# A nanobody against a bacterial DUF4258 protein

The starting design is a nanobody (VHH) modelled with all three CDR loops against a bacterial DUF4258 domain-containing protein.

Target: MWDERLVGAIVRAAREDLQQQKWARDFADKLKERGITISLLNRAIIDADAIVLYRHKGRYVIGFCHERLQIIAAWSPRHPSRWVTSFRRPEVLRYLLRAEDAELLWAKG

Starting design: EVQLQASGGGFVQPGGSLRLSCAASGYLFRFLVVGWFRQAPGKEREFVSAITPGSKPKTYYADSVKGRFTISRDNSKNTVYLQMNSLRAEDTATYYCAPVDIDDDGNIYYDSDYWGQGTQVTVSS

A model of the two together, with the target as the first chain:
């Protein structure tokens, strides 16, 4: 698993992209449809319980998981739109880790 | 955008070995699927090998290199390696590394605009 310095750099990069609105209209439409505010996304990133590497539509993305808020916020520095998707569901970490190629990168200890 | 730099090429006799390196700066490397490609003069660029991120990476190889080439990565050094054994004249090419995407069927996708300088491998007696 990653150390705190690497996690800090990832969180900073993701938050910078969020602040600069690095997303496609599709992402914004999904947030509105799902009732997910930018403030809620910031909480999910800053106070994430876990960070998971997983595949979304064939691309590797970083999932910031917040268990209590039941939210996943998916981002990738490689993805053309940077911020990719966000959604809410119970057991977010267990859900993402079902995939064979998903990997827990970091968990709050 | 992350920049990837290939190195480690050279002159080698048939049956010889070389190890290529693909290095990047920064933390983004650890999230990348990295692919190796090669291009001989007058030919189209072709896929050679790829490796996924994570602690249990998956590896992919073109049929022409399976069993002779081994791809690996060292995240502490932000580097992907291509160990090339049993080299043949037809392996002569400029080798490039680039970030790629791999779908569930194993198809490789890449953006041709992000290639750095390659490293020359020449296999000749």
């Amino acid at each position: 698993m990653w150390d705190e310095r690497l996690v800090g750099a990832i969180v900073r990069a993701a938050r910078e992209d969020l602040q600069q609105q690095k997303w496609a209209r599709d992402f914004a439409d999904k947030l509105k449809e799902r009732g997910i505010t930018i403030s809620l996304l910031n909480r999910a990133i800053i106070d994430a319980d876990a960070i998971v590497l997983y595949r979304h539509k064939g691309r590797y993305v970083i999932g910031f998981c917040h268990e209590r808020l039941q939210i996943i916020a998916a981002w990738s520095p490689r993805h053309p739109s940077r911020w990719v998707t966000s959604f809410r569901r119970p057991e977010v970490l267990r859900y993402l880790l079902r995939a064979e190629d998903a990997e827990l990168l970091w968990a709050k200890g | 955008e992350v920049q990837l730099q290939a190195s480690g090429g050279g002159f080698v006799q048939p049956g010889g070995s070389l190890r290529l390196s693909c290095a990047a700066s920064g933390y983004l490397f650890r999230f990348l699927v990295v692919g190796w490609f090669r291009q001989a003069p007058g030919k189209e660029r072709e896929f050679v090998s790829a490796i996924t991120p994570g602690s249990k990476p998956k590896t992919y190889y073109a049929d022409s290199v399976k069993g002779r080439f081994t791809i690996s990565r060292d995240n502490s050094k932000n580097t992907v390696y291509l160990q090339m054994n049993s080299l043949r004249a037809e392996d002569t090419a400029t080798y490039y590394c680039a970030p790629v995407d791999i779908d569930d069927d194993g198809n490789i996708y890449y953006d041709s605009d992000y290639w750095g300088q390659g490293t020359q491998v020449t296999v000749s007696s």

Numbering is sequential along each chain, not by an antibody scheme. CDR1 lies against the target's first helix and nearby strands and loops, CDR2 meets the target's Leu53, Tyr60 and Glu103, and CDR3 pairs aspartates with its Arg55, Arg59 and Arg78. None of these binders has been made or tested: structures and outcomes alike are computed.

All changes are to the binder, and each variant is built on and compared with the best design so far.

## CDR3 and the target's basic residues

Binder Asp103 only grazes target Arg55 and Gly58, and binder Tyr114 has no steady contact. Would p.Asp103Tyr/p.Tyr114Trp be an upgrade for predicted binding?

Result: Yes, a predicted upgrade, and both changes are kept. Tyr103 packs against target Lys57, while Trp114 has no steady contact either, and binder Asp104 loses its salt bridge to target Arg55. A ring lying along the lysine's hydrocarbon stem may help, but neither change is tried alone.

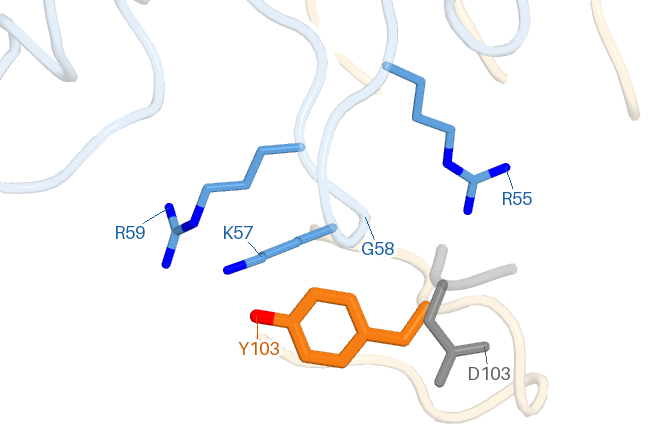
Position 103 in p.Asp103Tyr, near target Arg55, Lys57, Gly58 and Arg59, with the old side chain gray, the new one orange and target residues blue. These views use one predicted model apiece and draw its polar contacts as dashes; the text counts only contacts that most of the models share.

Binder Leu28 rests on target Ile10, Trp75 and Pro77, and binder Asp101 forms salt bridges with target Arg59 and Arg78. Characterise the predicted outcome of p.Leu28Trp/p.Asp101Trp.

Result: Severely impaired binding is predicted, with no reliable placement on the target. Removing a charge partner for two arginines could be responsible, as could crowding from either tryptophan.

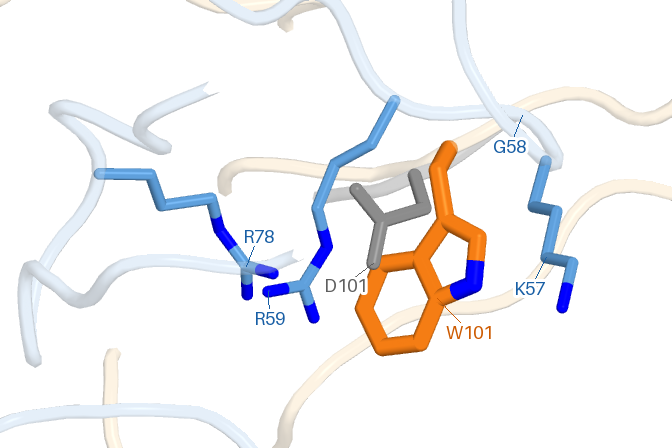
The p.Asp101Trp change beside target Lys57, Gly58, Arg59 and Arg78.

Binder Ile102 makes a backbone hydrogen bond to target Arg55, and binder Tyr103 leans on target Lys57. Would p.Ile102Asn/p.Tyr103Phe be expected to bind less well?

Result: No, it is predicted to bind about as well, and is not kept. Asn102 meets target Gly58 and Arg59, while the backbone of Phe103 bonds to Arg55 and Gly58. Main-chain bonding may make this stretch tolerant of different side chains.

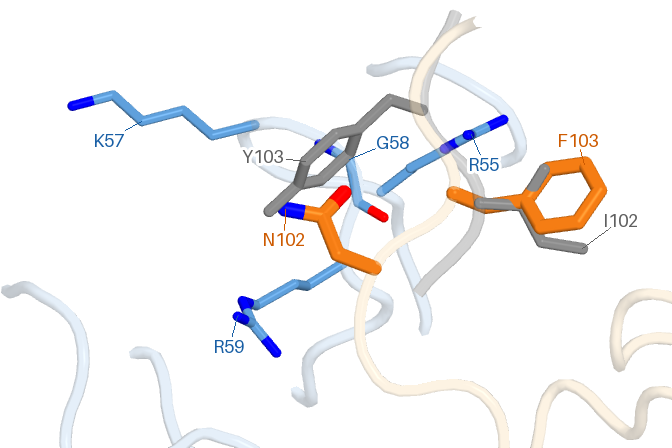
The p.Ile102Asn/p.Tyr103Phe changes near target Arg55, Lys57, Gly58 and Arg59.

Binder Tyr103 still sits against target Lys57. Evaluate p.Tyr103Phe alone: is it predicted to be better, worse or equivalent?

Result: Equivalent in the prediction, so tyrosine stays. Phe103 packs on target Gly58 instead. Binder Trp114 reaches target His79, while binder Asp111 loses a salt bridge to target Arg78. The tyrosine's hydroxyl appears dispensable.

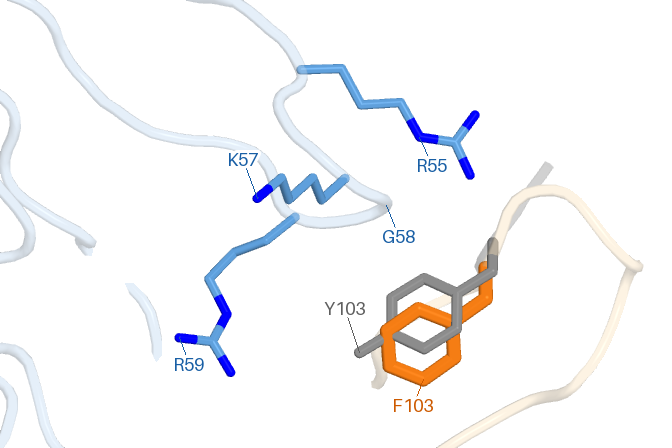
The p.Tyr103Phe change among target Arg55, Lys57, Gly58 and Arg59.

Binder Tyr110 just brushes target Arg78, and binder Tyr103 touches target Lys57. Suppose someone swapped in p.Tyr103Phe/p.Tyr110Leu: would predicted binding be upgraded?

Result: No, the prediction is more of a wash, and neither change is kept. Phe103 again meets target Gly58, and Leu110 has no lasting contact. Since Phe103 alone is neutral, the ring at 110 probably contributes little.

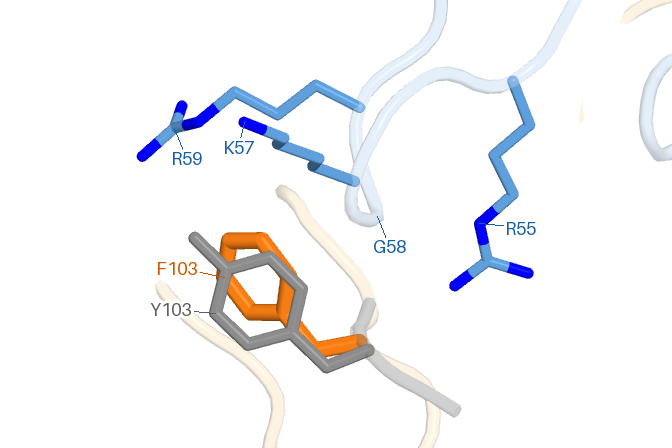
Position 103 of this variant, p.Tyr103Phe, with target Arg55, Lys57, Gly58 and Arg59.

## CDR2 and the target's Tyr60

Binder Pro53 packs against target Tyr60. How would you characterise predicted binding after p.Pro53Phe?

Result: Predicted binding is greatly impaired, and no trustworthy complex emerges. Proline is compact and restricts the backbone, so phenylalanine may both crowd the contact and loosen the loop.

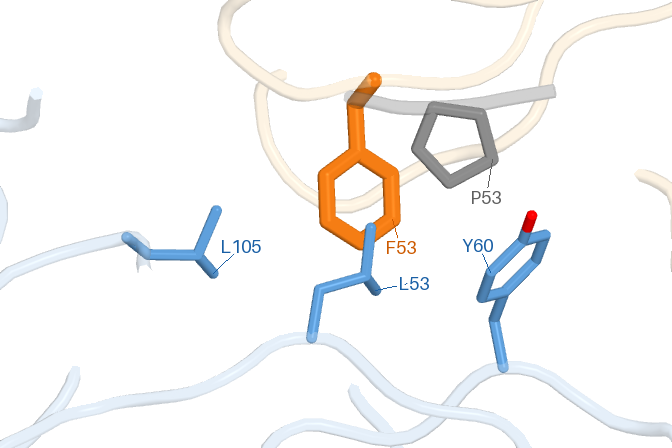
The p.Pro53Phe change facing target Leu53, Tyr60 and Leu105.

Binder Thr52 also lies against target Tyr60. Would p.Thr52Trp be predicted to bind less well than the best design so far?

Result: Yes, far less well in the prediction, with no dependable binding position. The indole is probably too large for the space threonine occupies.

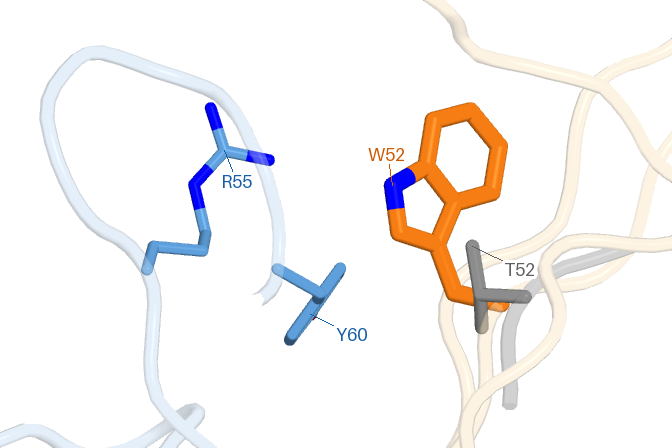
The p.Thr52Trp change near target Arg55 and Tyr60.

Binder Arg30, in CDR1, touches target Leu6, and binder Pro53 touches target Tyr60. Is p.Arg30Tyr/p.Pro53Met a better, worse or equivalent predicted binder?

Result: A much worse predicted binder, whose placement is uncertain. Both replacements of Pro53 fare badly, which suggests that its shape matters, although Tyr30 could share the blame here.

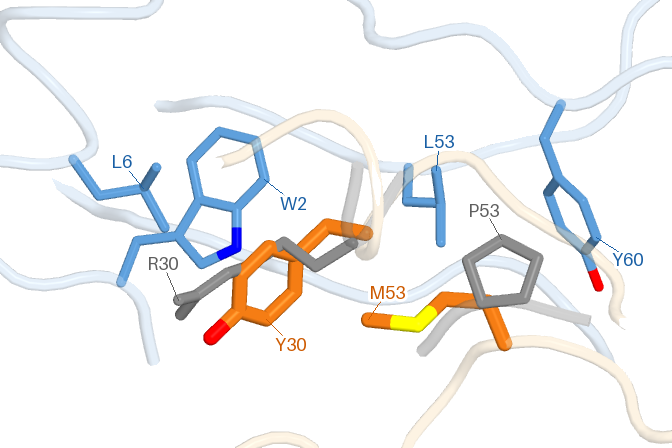
The p.Arg30Tyr/p.Pro53Met changes with target Trp2, Leu6, Leu53 and Tyr60.

Binder Thr52 remains packed on target Tyr60. Would swapping in p.Thr52Phe upgrade predicted binding?

Result: No, it is a steep predicted downgrade, again without a convincing complex. Two different aromatics now give the same outcome, suggesting that position 52 lacks room for a ring or needs threonine's hydroxyl.

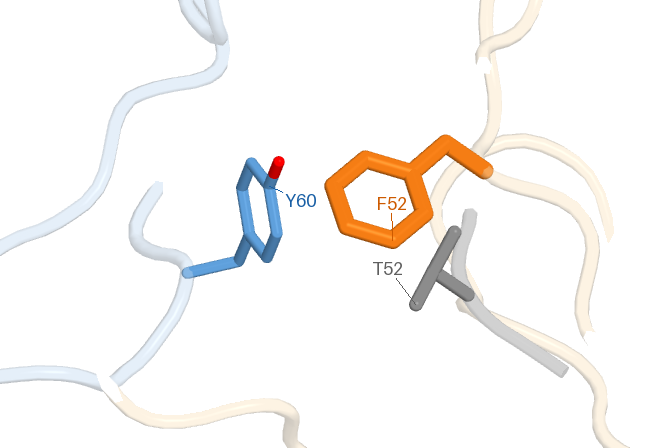
The p.Thr52Phe change next to target Tyr60.

## The target's first helix and Arg78 loop

Binder Leu28 sits among target Ile10, Trp75 and Pro77. Characterise the computed effect of p.Leu28Tyr.

Result: Impaired binding is predicted. Of those partners, Tyr28 keeps only Pro77. Binder Arg30 and Phe31 both lose target Leu6, and Phe31 also loses Ile10, though some contacts form elsewhere. The hydroxyl may suit this nonpolar pocket poorly and shift CDR1.

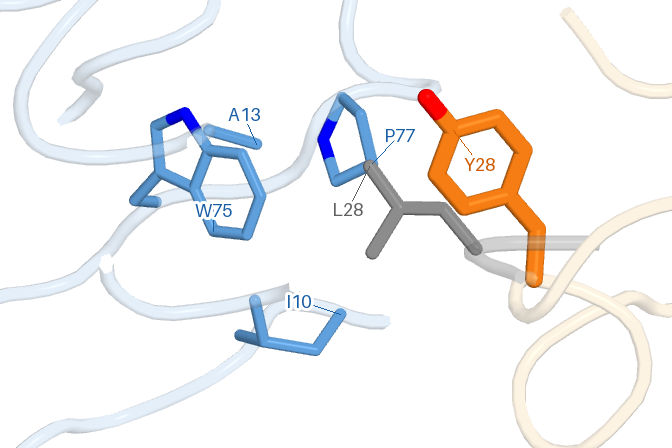
The p.Leu28Tyr change by target Ile10, Ala13, Trp75 and Pro77.

Binder Leu28 contacts target Ile10, Trp75 and Pro77, while binder Ser55, in CDR2, hydrogen-bonds to target Glu103. Would p.Leu28Phe/p.Ser55Gln be expected to bind less well?

Result: No, it is predicted to bind better, and both changes are carried forward. Phe28 keeps all three partners and adds target Ala9 and Ala13. Gln55 packs on Glu103 without the hydrogen bonds. Binder Val100 gains a backbone hydrogen bond to target Arg78, and binder Asp104 regains its bridge to target Arg55. A ring with no hydroxyl plausibly fills the pocket better, though its share cannot be separated from that of Gln55.

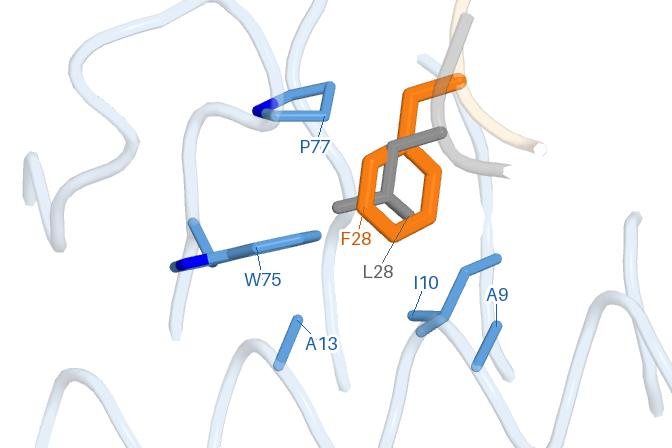
The p.Leu28Phe change amid target Ala9, Ile10, Ala13, Trp75 and Pro77.

Binder Pro99, in CDR3, makes only glancing contact with target Arg78. Evaluate p.Pro99Ile: better, worse or equivalent in predicted binding?

Result: A worse predicted binder. Ile99 touches Arg78 just as lightly, and neighbouring Val100 loses its backbone bond to that arginine. Proline may hold the loop in the shape this bond needs.

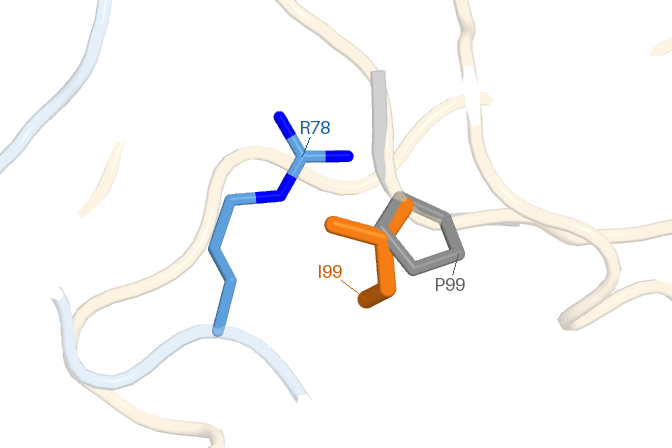
The p.Pro99Ile change beside target Arg78.

Binder Tyr27 lies along the target helix at Arg5, Leu6 and Ala9. Suppose p.Tyr27Phe were introduced: would that be a predicted upgrade?

Result: No, a predicted downgrade. Phe27 touches the same three residues, so the contacts leave the loss unexplained.

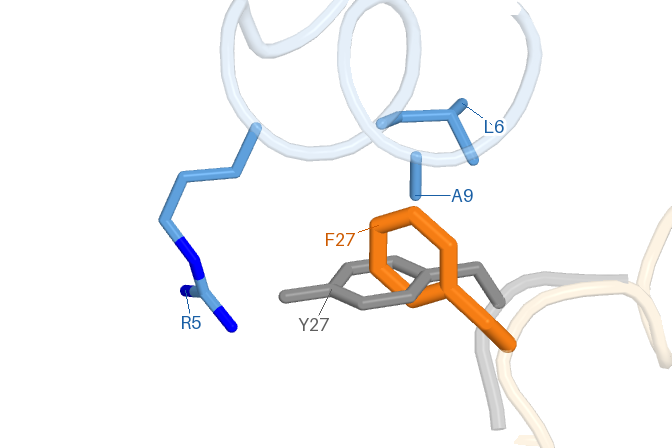
The p.Tyr27Phe change along target Arg5, Leu6 and Ala9.

Binder Leu32 rests against target Arg78. Characterise the predicted binding outcome of p.Leu32Ile.

Result: Predicted binding is impaired. Ile32 still packs on Arg78, and binder Gln55 gains a hydrogen bond to target Glu103, but binder Ile102 loses a main-chain bond with target Gly58. Branching nearer the backbone may nudge the loops, although the link is indirect.

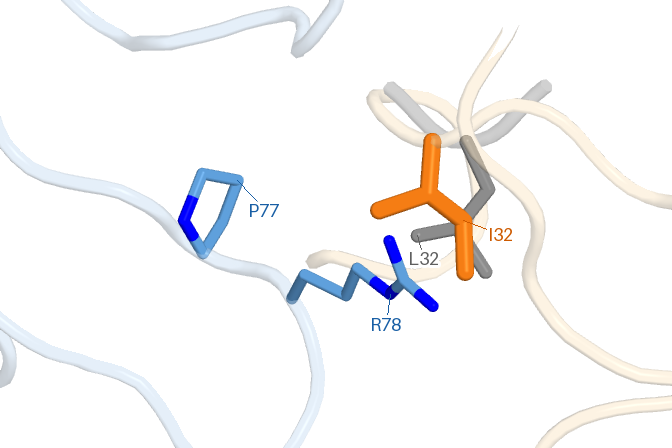
The p.Leu32Ile change near target Pro77 and Arg78.

## CDR1 between the target's Tyr60 and Arg78

Binder Val33 packs against target Tyr60. Would p.Val33Ala be predicted to bind less well than the best design so far?

Result: No, better binding is predicted, and the change is kept. Ala33 still touches Tyr60. Binder Arg30 and Phe31 gain target Trp2, though Phe31 leaves Pro77, and the backbone of binder Gln55 bonds to target Glu103. Less bulk may let the surfaces settle together, consistent with the poor showing of large residues at 52 and 53.

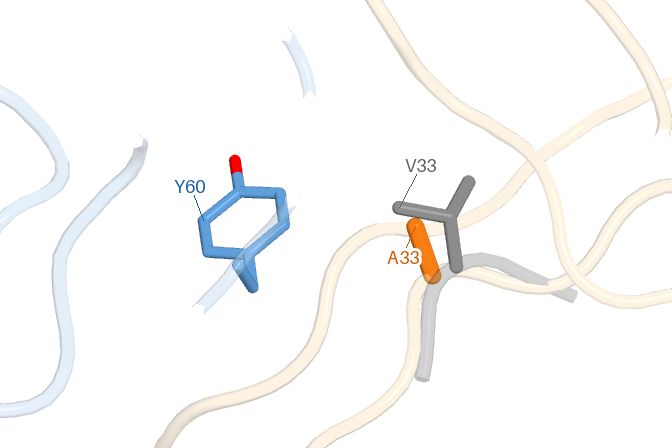
The p.Val33Ala change against target Tyr60.

Binder Leu32 offers target Arg78 a nonpolar contact. Evaluate p.Leu32Asp: is the predicted binder better, worse or equivalent?

Result: A better predicted binder, which becomes the best design so far. Asp32 keeps the packing and adds a salt bridge to Arg78, while binder Asp111 gains one to target Arg59. A carboxylate likely complements this positive patch as neither leucine nor isoleucine can.

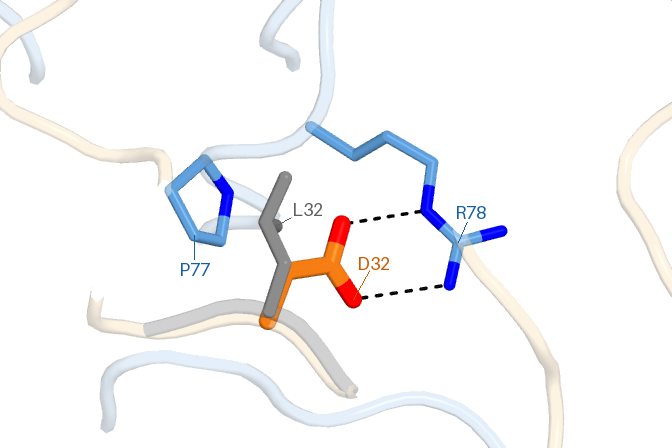
The p.Leu32Asp change with target Pro77 and Arg78.

Binder Asp32 pairs with target Arg78, while binder Asp101 packs on target Gly58 and Arg59 and bridges to Arg59 and Arg78. Would p.Asp32Leu/p.Asp101Glu upgrade predicted binding?

Result: No, it is a predicted downgrade. Leu32 gives up the salt bridge. Glu101 keeps both of its bridges but stops packing on Arg59, and binder Val100 loses its backbone bond to Arg78. Undoing the favourable change at 32 probably explains at least part of the loss, leaving the effect of Glu101 uncertain.

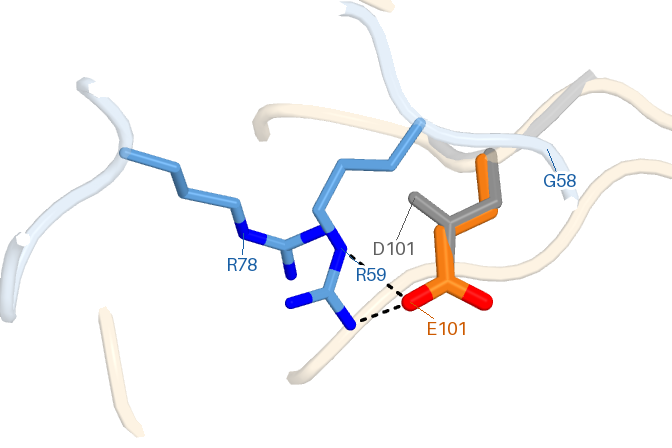
The p.Asp101Glu change among target Gly58, Arg59 and Arg78.

## The whole interface

The best design overall carries p.Leu28Phe/p.Leu32Asp/p.Val33Ala/p.Ser55Gln/p.Asp103Tyr/p.Tyr114Trp. It is predicted to bind far better than the starting design, and its interface is modelled with confidence.

Final design: EVQLQASGGGFVQPGGSLRLSCAASGYFFRFDAVGWFRQAPGKEREFVSAITPGQKPKTYYADSVKGRFTISRDNSKNTVYLQMNSLRAEDTATYYCAPVDIYDDGNIYYDSDWWGQGTQVTVSS

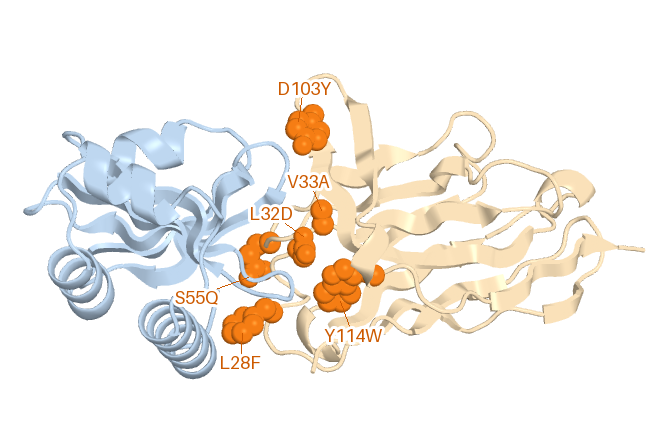
The whole final complex, with the target pale blue, the binder pale orange and side chains that differ from the start as orange spheres.

The predictions favor nonpolar rings on the target's hydrophobic face. Binder Phe28 sits among target Ala9, Ile10, Ala13, Trp75 and Pro77, and binder Phe31 spans Trp2, Leu6, Ile10, Leu53, Ile62 and Leu105. Tyrosine is disfavored at binder position 28, yet preferred to phenylalanine at 27.

Against target Tyr60, they favor compact side chains: binder Ala33, Thr52 and Pro53. Bulky replacements at 52 and 53 are best avoided.

Around target Arg55, Arg59 and Arg78, they favor negative charge, supplied by binder Asp32, Asp101, Asp104 and Asp111, with the clearest evidence at 32, where leucine and isoleucine do less well. Binder Pro99 is worth keeping, probably to support the adjoining backbone bond, while position 103 accepts either tyrosine or phenylalanine.